# Binding a strand and its neighboring helices on a DUF6438 protein

The site on this Acinetobacter DUF6438 domain-containing protein posed a mixed chemical problem. Along a strand and the nearby helices, hydrophobic side chains lay among charged ones and polar backbone groups. A binder had to cover the greasy surface without leaving buried polar atoms short of partners.

Target sequence: MSYPDQNRIVEETISYSTSRCFGACPVYSVTIQPSGAVHFNGERFTKVVGEQDIIVSPGIYKKLSSQLSRYKPAPGKVENNYNCVNKATDHQTVSFVWTDKSGVETKLDHYMGCMNSSDKSFNQFIEQLPEMLGINDLIR

Starting minibinder, 84 residues: MLSKKEAKKKVEEIIKIVVKKLIKAFKENKYMIINLDMFIDEVEEYMDENLSEDEAKILKKELLKNEKLYHKIFIKEFLKALKQ

The predicted pose of the binder on its target:
Amino acid sequence: MSYPDQNRIVEETISYSTSRCFGACPVYSVTIQPSGAVHFNGERFTKVVGEQDIIVSPGIYKKLSSQLSRYKPAPGKVENNYNCVNKATDHQTVSFVWTDKSGVETKLDHYMGCMNSSDKSFNQFIEQLPEMLGINDLIR
Amino acid sequence: MLSKKEAKKKVEEIIKIVVKKLIKAFKENKYMIINLDMFIDEVEEYMDENLSEDEAKILKKELLKNEKLYHKIFIKEFLKALKQ
Repeated sequence: MSYPDQNRIVEETISYSTSRCFGACPVYSVTIQPSGAVHFNGERFTKVVGEQDIIVSPGIYKKLSSQLSRYKPAPGKVENNYNCVNKATDHQTVSFVWTDKSGVETKLDHYMGCMNSSDKSFNQFIEQLPEMLGINDLIR
Repeated sequence: MLSKKEAKKKVEEIIKIVVKKLIKAFKENKYMIINLDMFIDEVEEYMDENLSEDEAKILKKELLKNEKLYHKIFIKEFLKALKQ
């Protein structure tokens, strides 16, 4: 255990967006800053269409960052799960971008139709993101 | 009677007061979320508690007419205060 790590500031901007699907899936993007500033942009099939900002406690940013860390690619890399074997059709892709202080982007494209056990766990986490970030009322 | 310019200035002053109140609560609550509805409610509550009925009515009308503007001012002031 290291006491200096308690005061470490996470400097990355985290964003995610949803793709279109065949039906009336919500299409939106969200950006959260380490400060807790959250920027929502509803594009289609969201309760609020357009931009809205909210503020969340930095603890919510830290929780999000921590829970995403196991899925985060190596710095500067782009990864996806498009080649998964056990796949359902007509689901959204959720795309994550981490941008560090230097502007280096790390990207993950996650197809929600992948039904492997680790993908299912991530799908469940992704489905909780609107509630965690306080944007659920903007979507549905 | 308040002019439009005076009403705007007073709403902006109230926003700064609400920022100070919410910063205290925010630092005490690890999972607090402050959305547009909460912002509006907090400003209106301050007006109801601290102003005459007539003045509160005028300032609430100004707030809601320019809701987007005042929310942006609140966000800016809040983030600035949070960094200090």

Structures and binding changes alike came from a computational model's assessment of each variant, not from measurement. Each variant was compared with the parent sequence, meaning the best design up to that point. All mutations were in the binder.

## Aspartate in place of Asn29, asparagine in place of His71

Aspartate at loop position 29 and asparagine at 71, in helix 3, together improved predicted binding. Asp29 kept a backbone hydrogen bond to target Ser57. Asn71 bonded to the backbone of target Asp53, a residue histidine had only grazed, and binder Lys68 gained a bond to the target's Glu51 backbone. Neither mutation could be credited alone, and both entered the parent sequence.

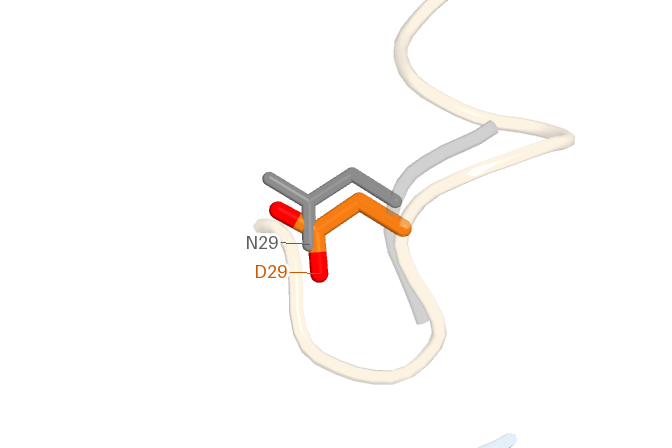
Aspartate (orange) in place of Asn29 (gray), with no target residue (blue in other close-ups) near enough to draw. These views use one predicted model apiece and draw its polar contacts as dashes; the discussion ignores those that don't recur across predictions.

## Glycine in place of Tyr31, alanine in place of Glu67

With glycine at 31 and alanine at 67, computed binding went down. The loop lost tyrosine's packing against target Gly59, Ile60 and Lys63, and its hydrogen bonds to target Ser57 were disrupted, perhaps through added flexibility. Position 67, in helix 3, had no lasting contact either way.

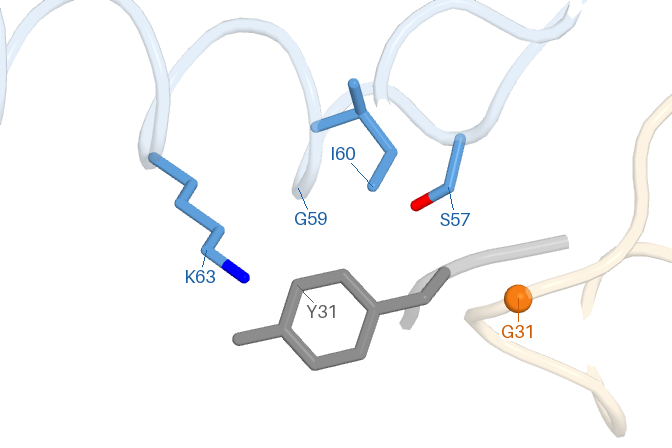
Glycine in place of Tyr31, beside target Ser57, Gly59, Ile60 and Lys63.

## Glutamate in place of Lys30

Glutamate at loop position 30 left predicted binding essentially unchanged and was not kept. Lysine had rested against target Gly59, whereas glutamate only skimmed that region, suggesting that neither contact nor charge mattered much here.

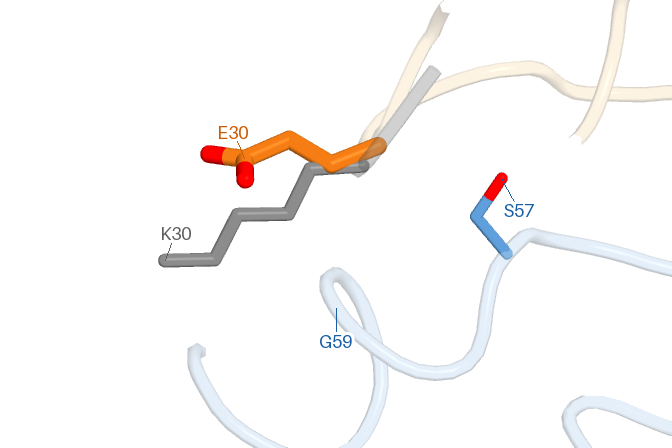
Glutamate in place of Lys30, near target Ser57 and Gly59.

## Arginine in place of Asn71

Arginine at 71 made the modelled interaction much weaker, and the binder could not be placed reliably. The long side chain probably did not fit where compact asparagine had bonded to the target's Asp53 backbone.

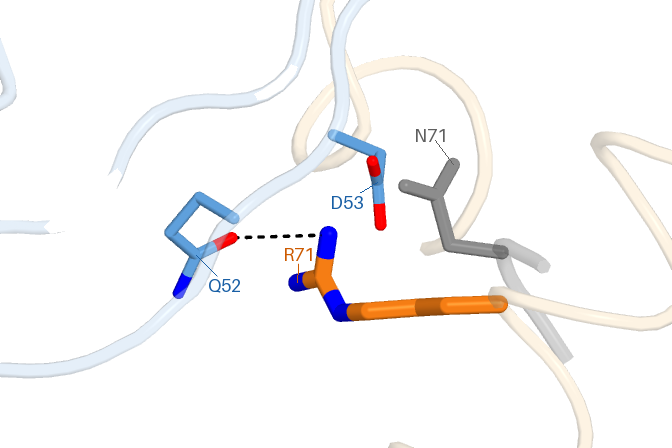
Arginine in place of Asn71, with target Gln52 and Asp53.

## Aspartate in place of Leu79

Computed binding fell sharply with aspartate at 79, in helix 3. Leucine had lain against target Ile55, where a carboxylate would plausibly lose water without compensation, although no dependable bound structure emerged to show this.

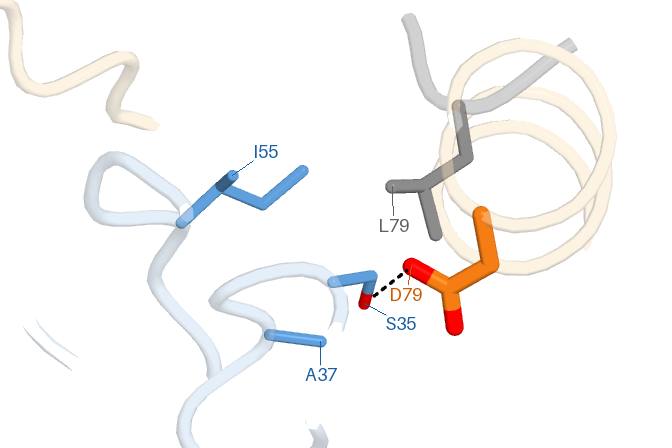
Aspartate in place of Leu79, near target Ser35, Ala37 and Ile55.

## Phenylalanine in place of Leu36

Phenylalanine at 36, in helix 2, reduced predicted binding. Like leucine, it touched target Gln52, but the contacts from binder Tyr31 to target Lys63 and binder Lys68 to target Glu51 disappeared. The bulkier ring may have shifted the binder.

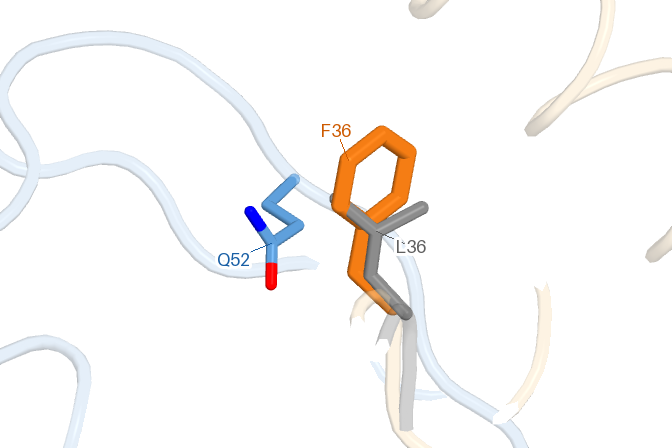
Phenylalanine in place of Leu36, beside target Gln52.

## Glycine in place of Tyr31, glutamine in place of Leu36

Combining glycine at 31 with glutamine at 36 was expected to hurt binding greatly. Tyrosine's packing and the loop's bonds to target Ser57 were lost, while glutamine merely brushed target Gln52 and Asp53. The cost could not be divided between the two mutations.

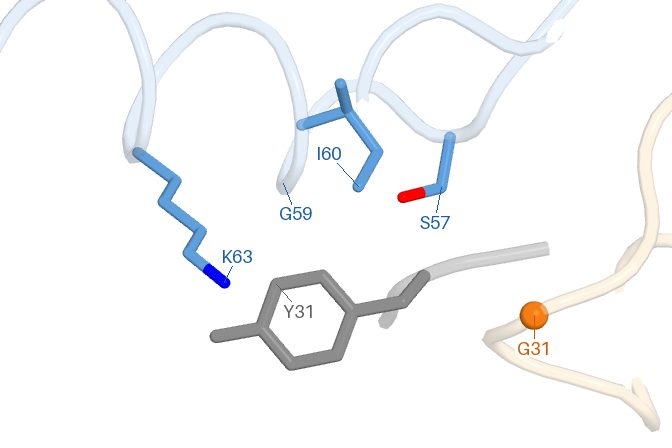
Glycine in place of Tyr31, with target Ser57, Gly59, Ile60 and Lys63.

## Isoleucine in place of Lys72

Predicted binding was far weaker with isoleucine at 72, in helix 3, and the bound arrangement became uncertain. Lysine's marginal contact with target Asp53 hardly explained this. A branched, hydrophobic side chain may itself have been the difficulty.

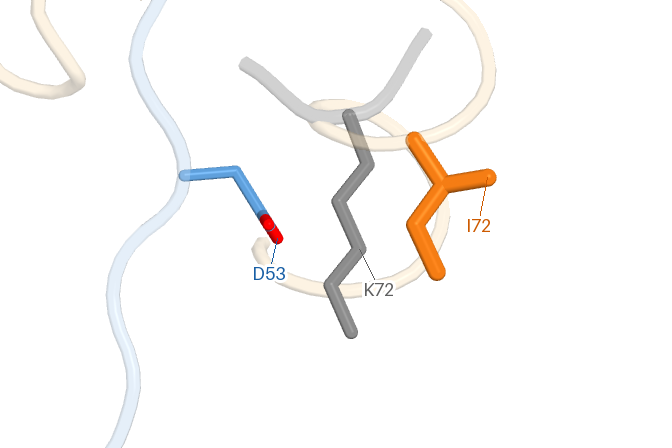
Isoleucine in place of Lys72, near target Asp53.

## Proline in place of Ile17

With proline at 17, in helix 1, computed binding went up, and the mutation joined the parent sequence. Neither residue consistently touched the target, and some packing on target Lys63 and Ile55 was lost, so contacts did not explain the gain. Proline usually disrupts helices, making this a poor general recipe.

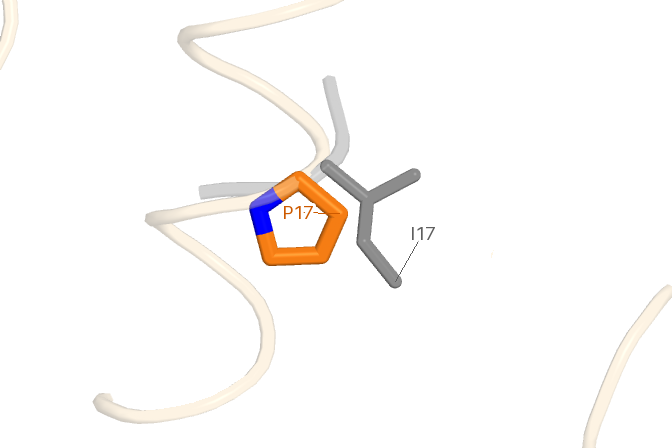
Proline in place of Ile17, with no target residue close enough to draw.

## Alanine in place of Lys72, glycine in place of Leu79

Alanine at 72 plus glycine at 79 greatly reduced predicted binding, leaving no trustworthy model of the complex. Both original residues touched the target only lightly in this parent sequence. Glycine might have destabilized helix 3, but its effect was not isolated.

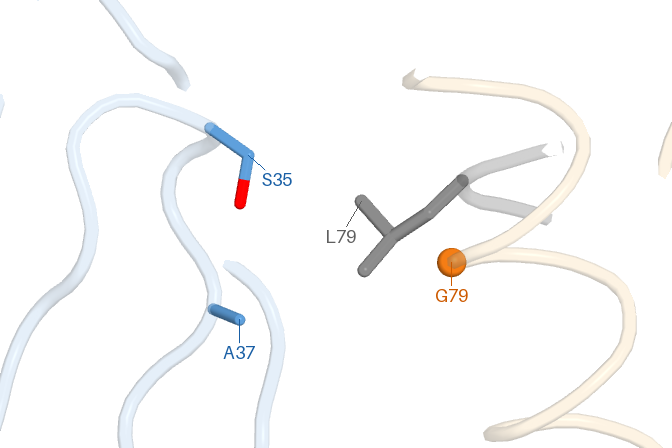
Glycine in place of Leu79, near target Ser35 and Ala37.

## Methionine in place of Phe78

The modelled interaction got stronger with methionine at 78, in helix 3, and this variant became the parent sequence. Methionine preserved the packing against target Ile55, and its flexibility may have let the surfaces settle together. Binder Phe26 traded contact with target Pro58 for a backbone hydrogen bond to target Ser57, while binder Tyr31 and Lys72 engaged target Lys63 and Asp53, respectively.

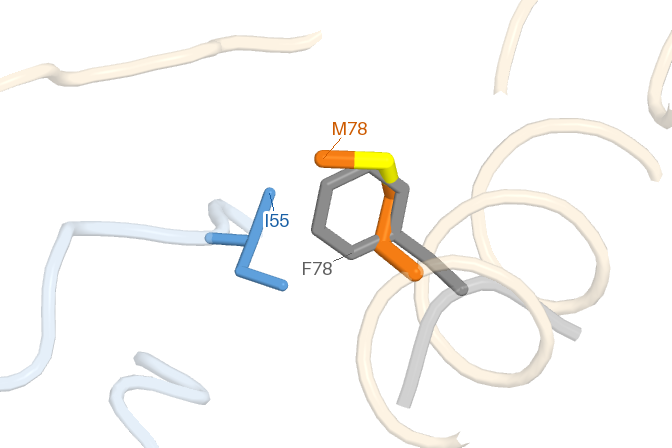
Methionine in place of Phe78, beside target Ile55.

## Lysine in place of Ile33

Lysine at loop position 33 sent computed binding steeply down, with no reliable placement of the binder. Isoleucine had covered target Val56, Ile60 and Gly134, a nonpolar patch that probably could not accommodate a charge.

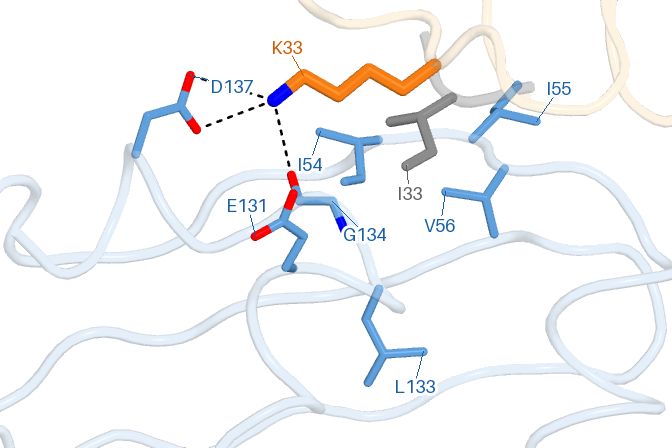
Lysine in place of Ile33, among target residues including Ile54, Val56 and Gly134.

## Tyrosine in place of Ile33

With tyrosine at 33, predicted binding stayed about level, so isoleucine remained. The ring retained contact with target Val56 and Gly134 and reached Ile54 instead of Ile60. Its nonpolar surface apparently sufficed, although some hydrogen bonds to target Ser57 were lost and one to target Gln52 appeared.

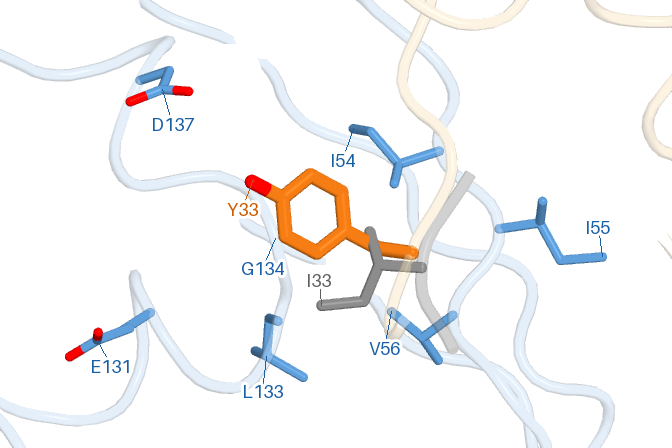
Tyrosine in place of Ile33, among target residues including Ile54, Val56 and Gly134.

## Glycine in place of Lys72

Glycine at 72 made little difference to computed binding and was not adopted. Lysine's packing against target Asp53 vanished, so it seemed dispensable. The earlier isoleucine result therefore probably reflected what was added more than what was removed.

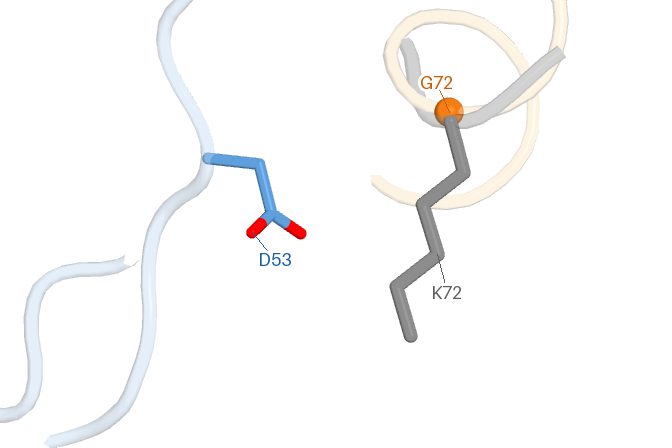
Glycine in place of Lys72, near target Asp53.

## Glutamine in place of Lys30, tyrosine in place of Leu79

Glutamine at 30 with tyrosine at 79 weakened the modelled interaction. Gln30 gained backbone hydrogen bonds with target Gly59 and Ile60, while Tyr79 kept leucine's contact with target Ser35 but not Ile55. Lost hydrophobic packing may have outweighed the new bonds, though neither mutation was tested alone.

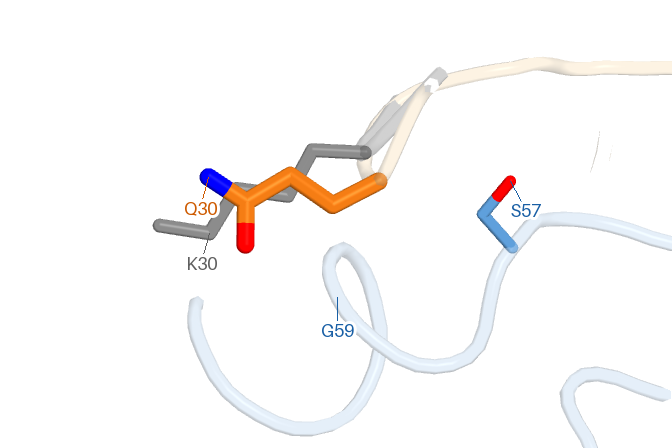
Glutamine in place of Lys30, beside target Ser57 and Gly59.

## Phenylalanine in place of Ile75

Predicted binding was greatly reduced by phenylalanine at 75, in helix 3. The ring still lay along target Asp53, Ile54 and Ile55 and also reached Ala37. However, binder Phe26 and Lys68 lost hydrogen bonds and binder Lys72 lost its packing, suggesting that the extra bulk wedged the surfaces apart.

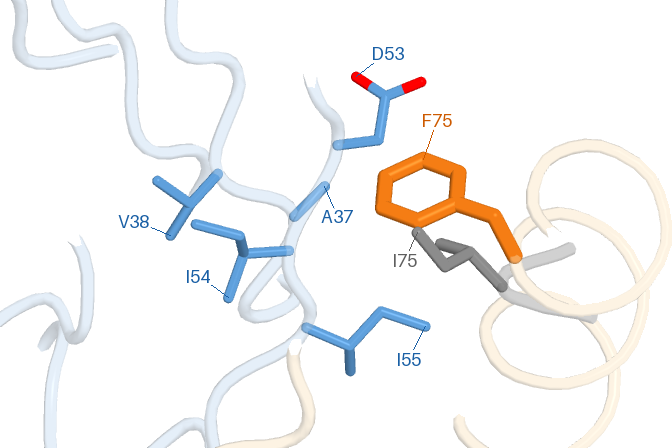
Phenylalanine in place of Ile75, with target Ala37, Val38, Asp53, Ile54 and Ile55.

## Asparagine in place of Tyr31

Asparagine at 31 was expected to hurt binding. It only grazed target Ser57 and Ile60, whereas tyrosine had covered Gly59, Ile60 and Lys63. This single mutation supported the inference that a broad ring suited that target helix.

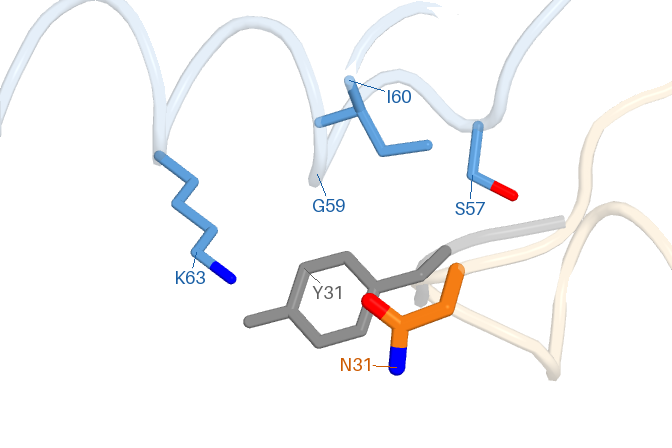
Asparagine in place of Tyr31, near target Ser57, Gly59, Ile60 and Lys63.

## The final design and the target's preferences

The best design carried proline in place of Ile17, aspartate in place of Asn29, asparagine in place of His71 and methionine in place of Phe78. Its predicted binding was far stronger than the starting design's, and its interface was modelled with confidence.

Final sequence: MLSKKEAKKKVEEIIKPVVKKLIKAFKEDKYMIINLDMFIDEVEEYMDENLSEDEAKILKKELLKNEKLYNKIFIKEMLKALKQ

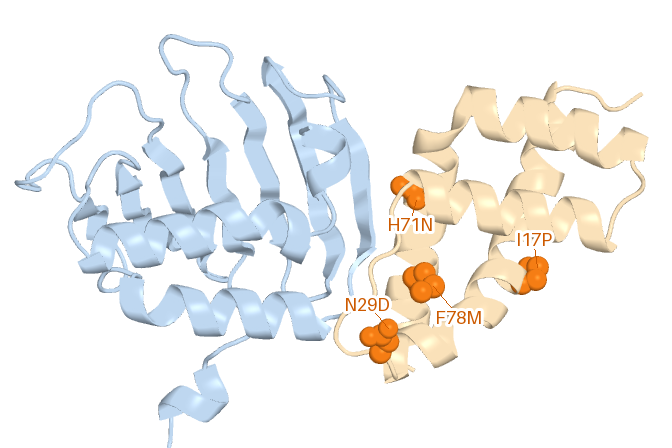
The final complex, with the target pale blue, the binder pale orange and side chains differing from the start as orange spheres.

The predictions favored a binder loop that paired backbone to backbone with the target, through Met32 to target Ser57 and Ile34 to target Ile55. Alongside, they favored an aromatic ring at binder position 31, a substantial nonpolar surface at 33, and leucine over phenylalanine at 36. Binder Phe26, Ile75, Met78 and Leu79 surrounded target Ile55, with nonaromatic hydrophobic side chains preferred at the last three positions. Compact, polar Asn71 on the binder reached the target strand's backbone.

The predictions argued against lysine at binder position 33, aspartate at 79, added bulk at 71 or 75, and isoleucine at 72. Extra contacts alone did not ensure stronger predicted binding, particularly when they displaced existing ones.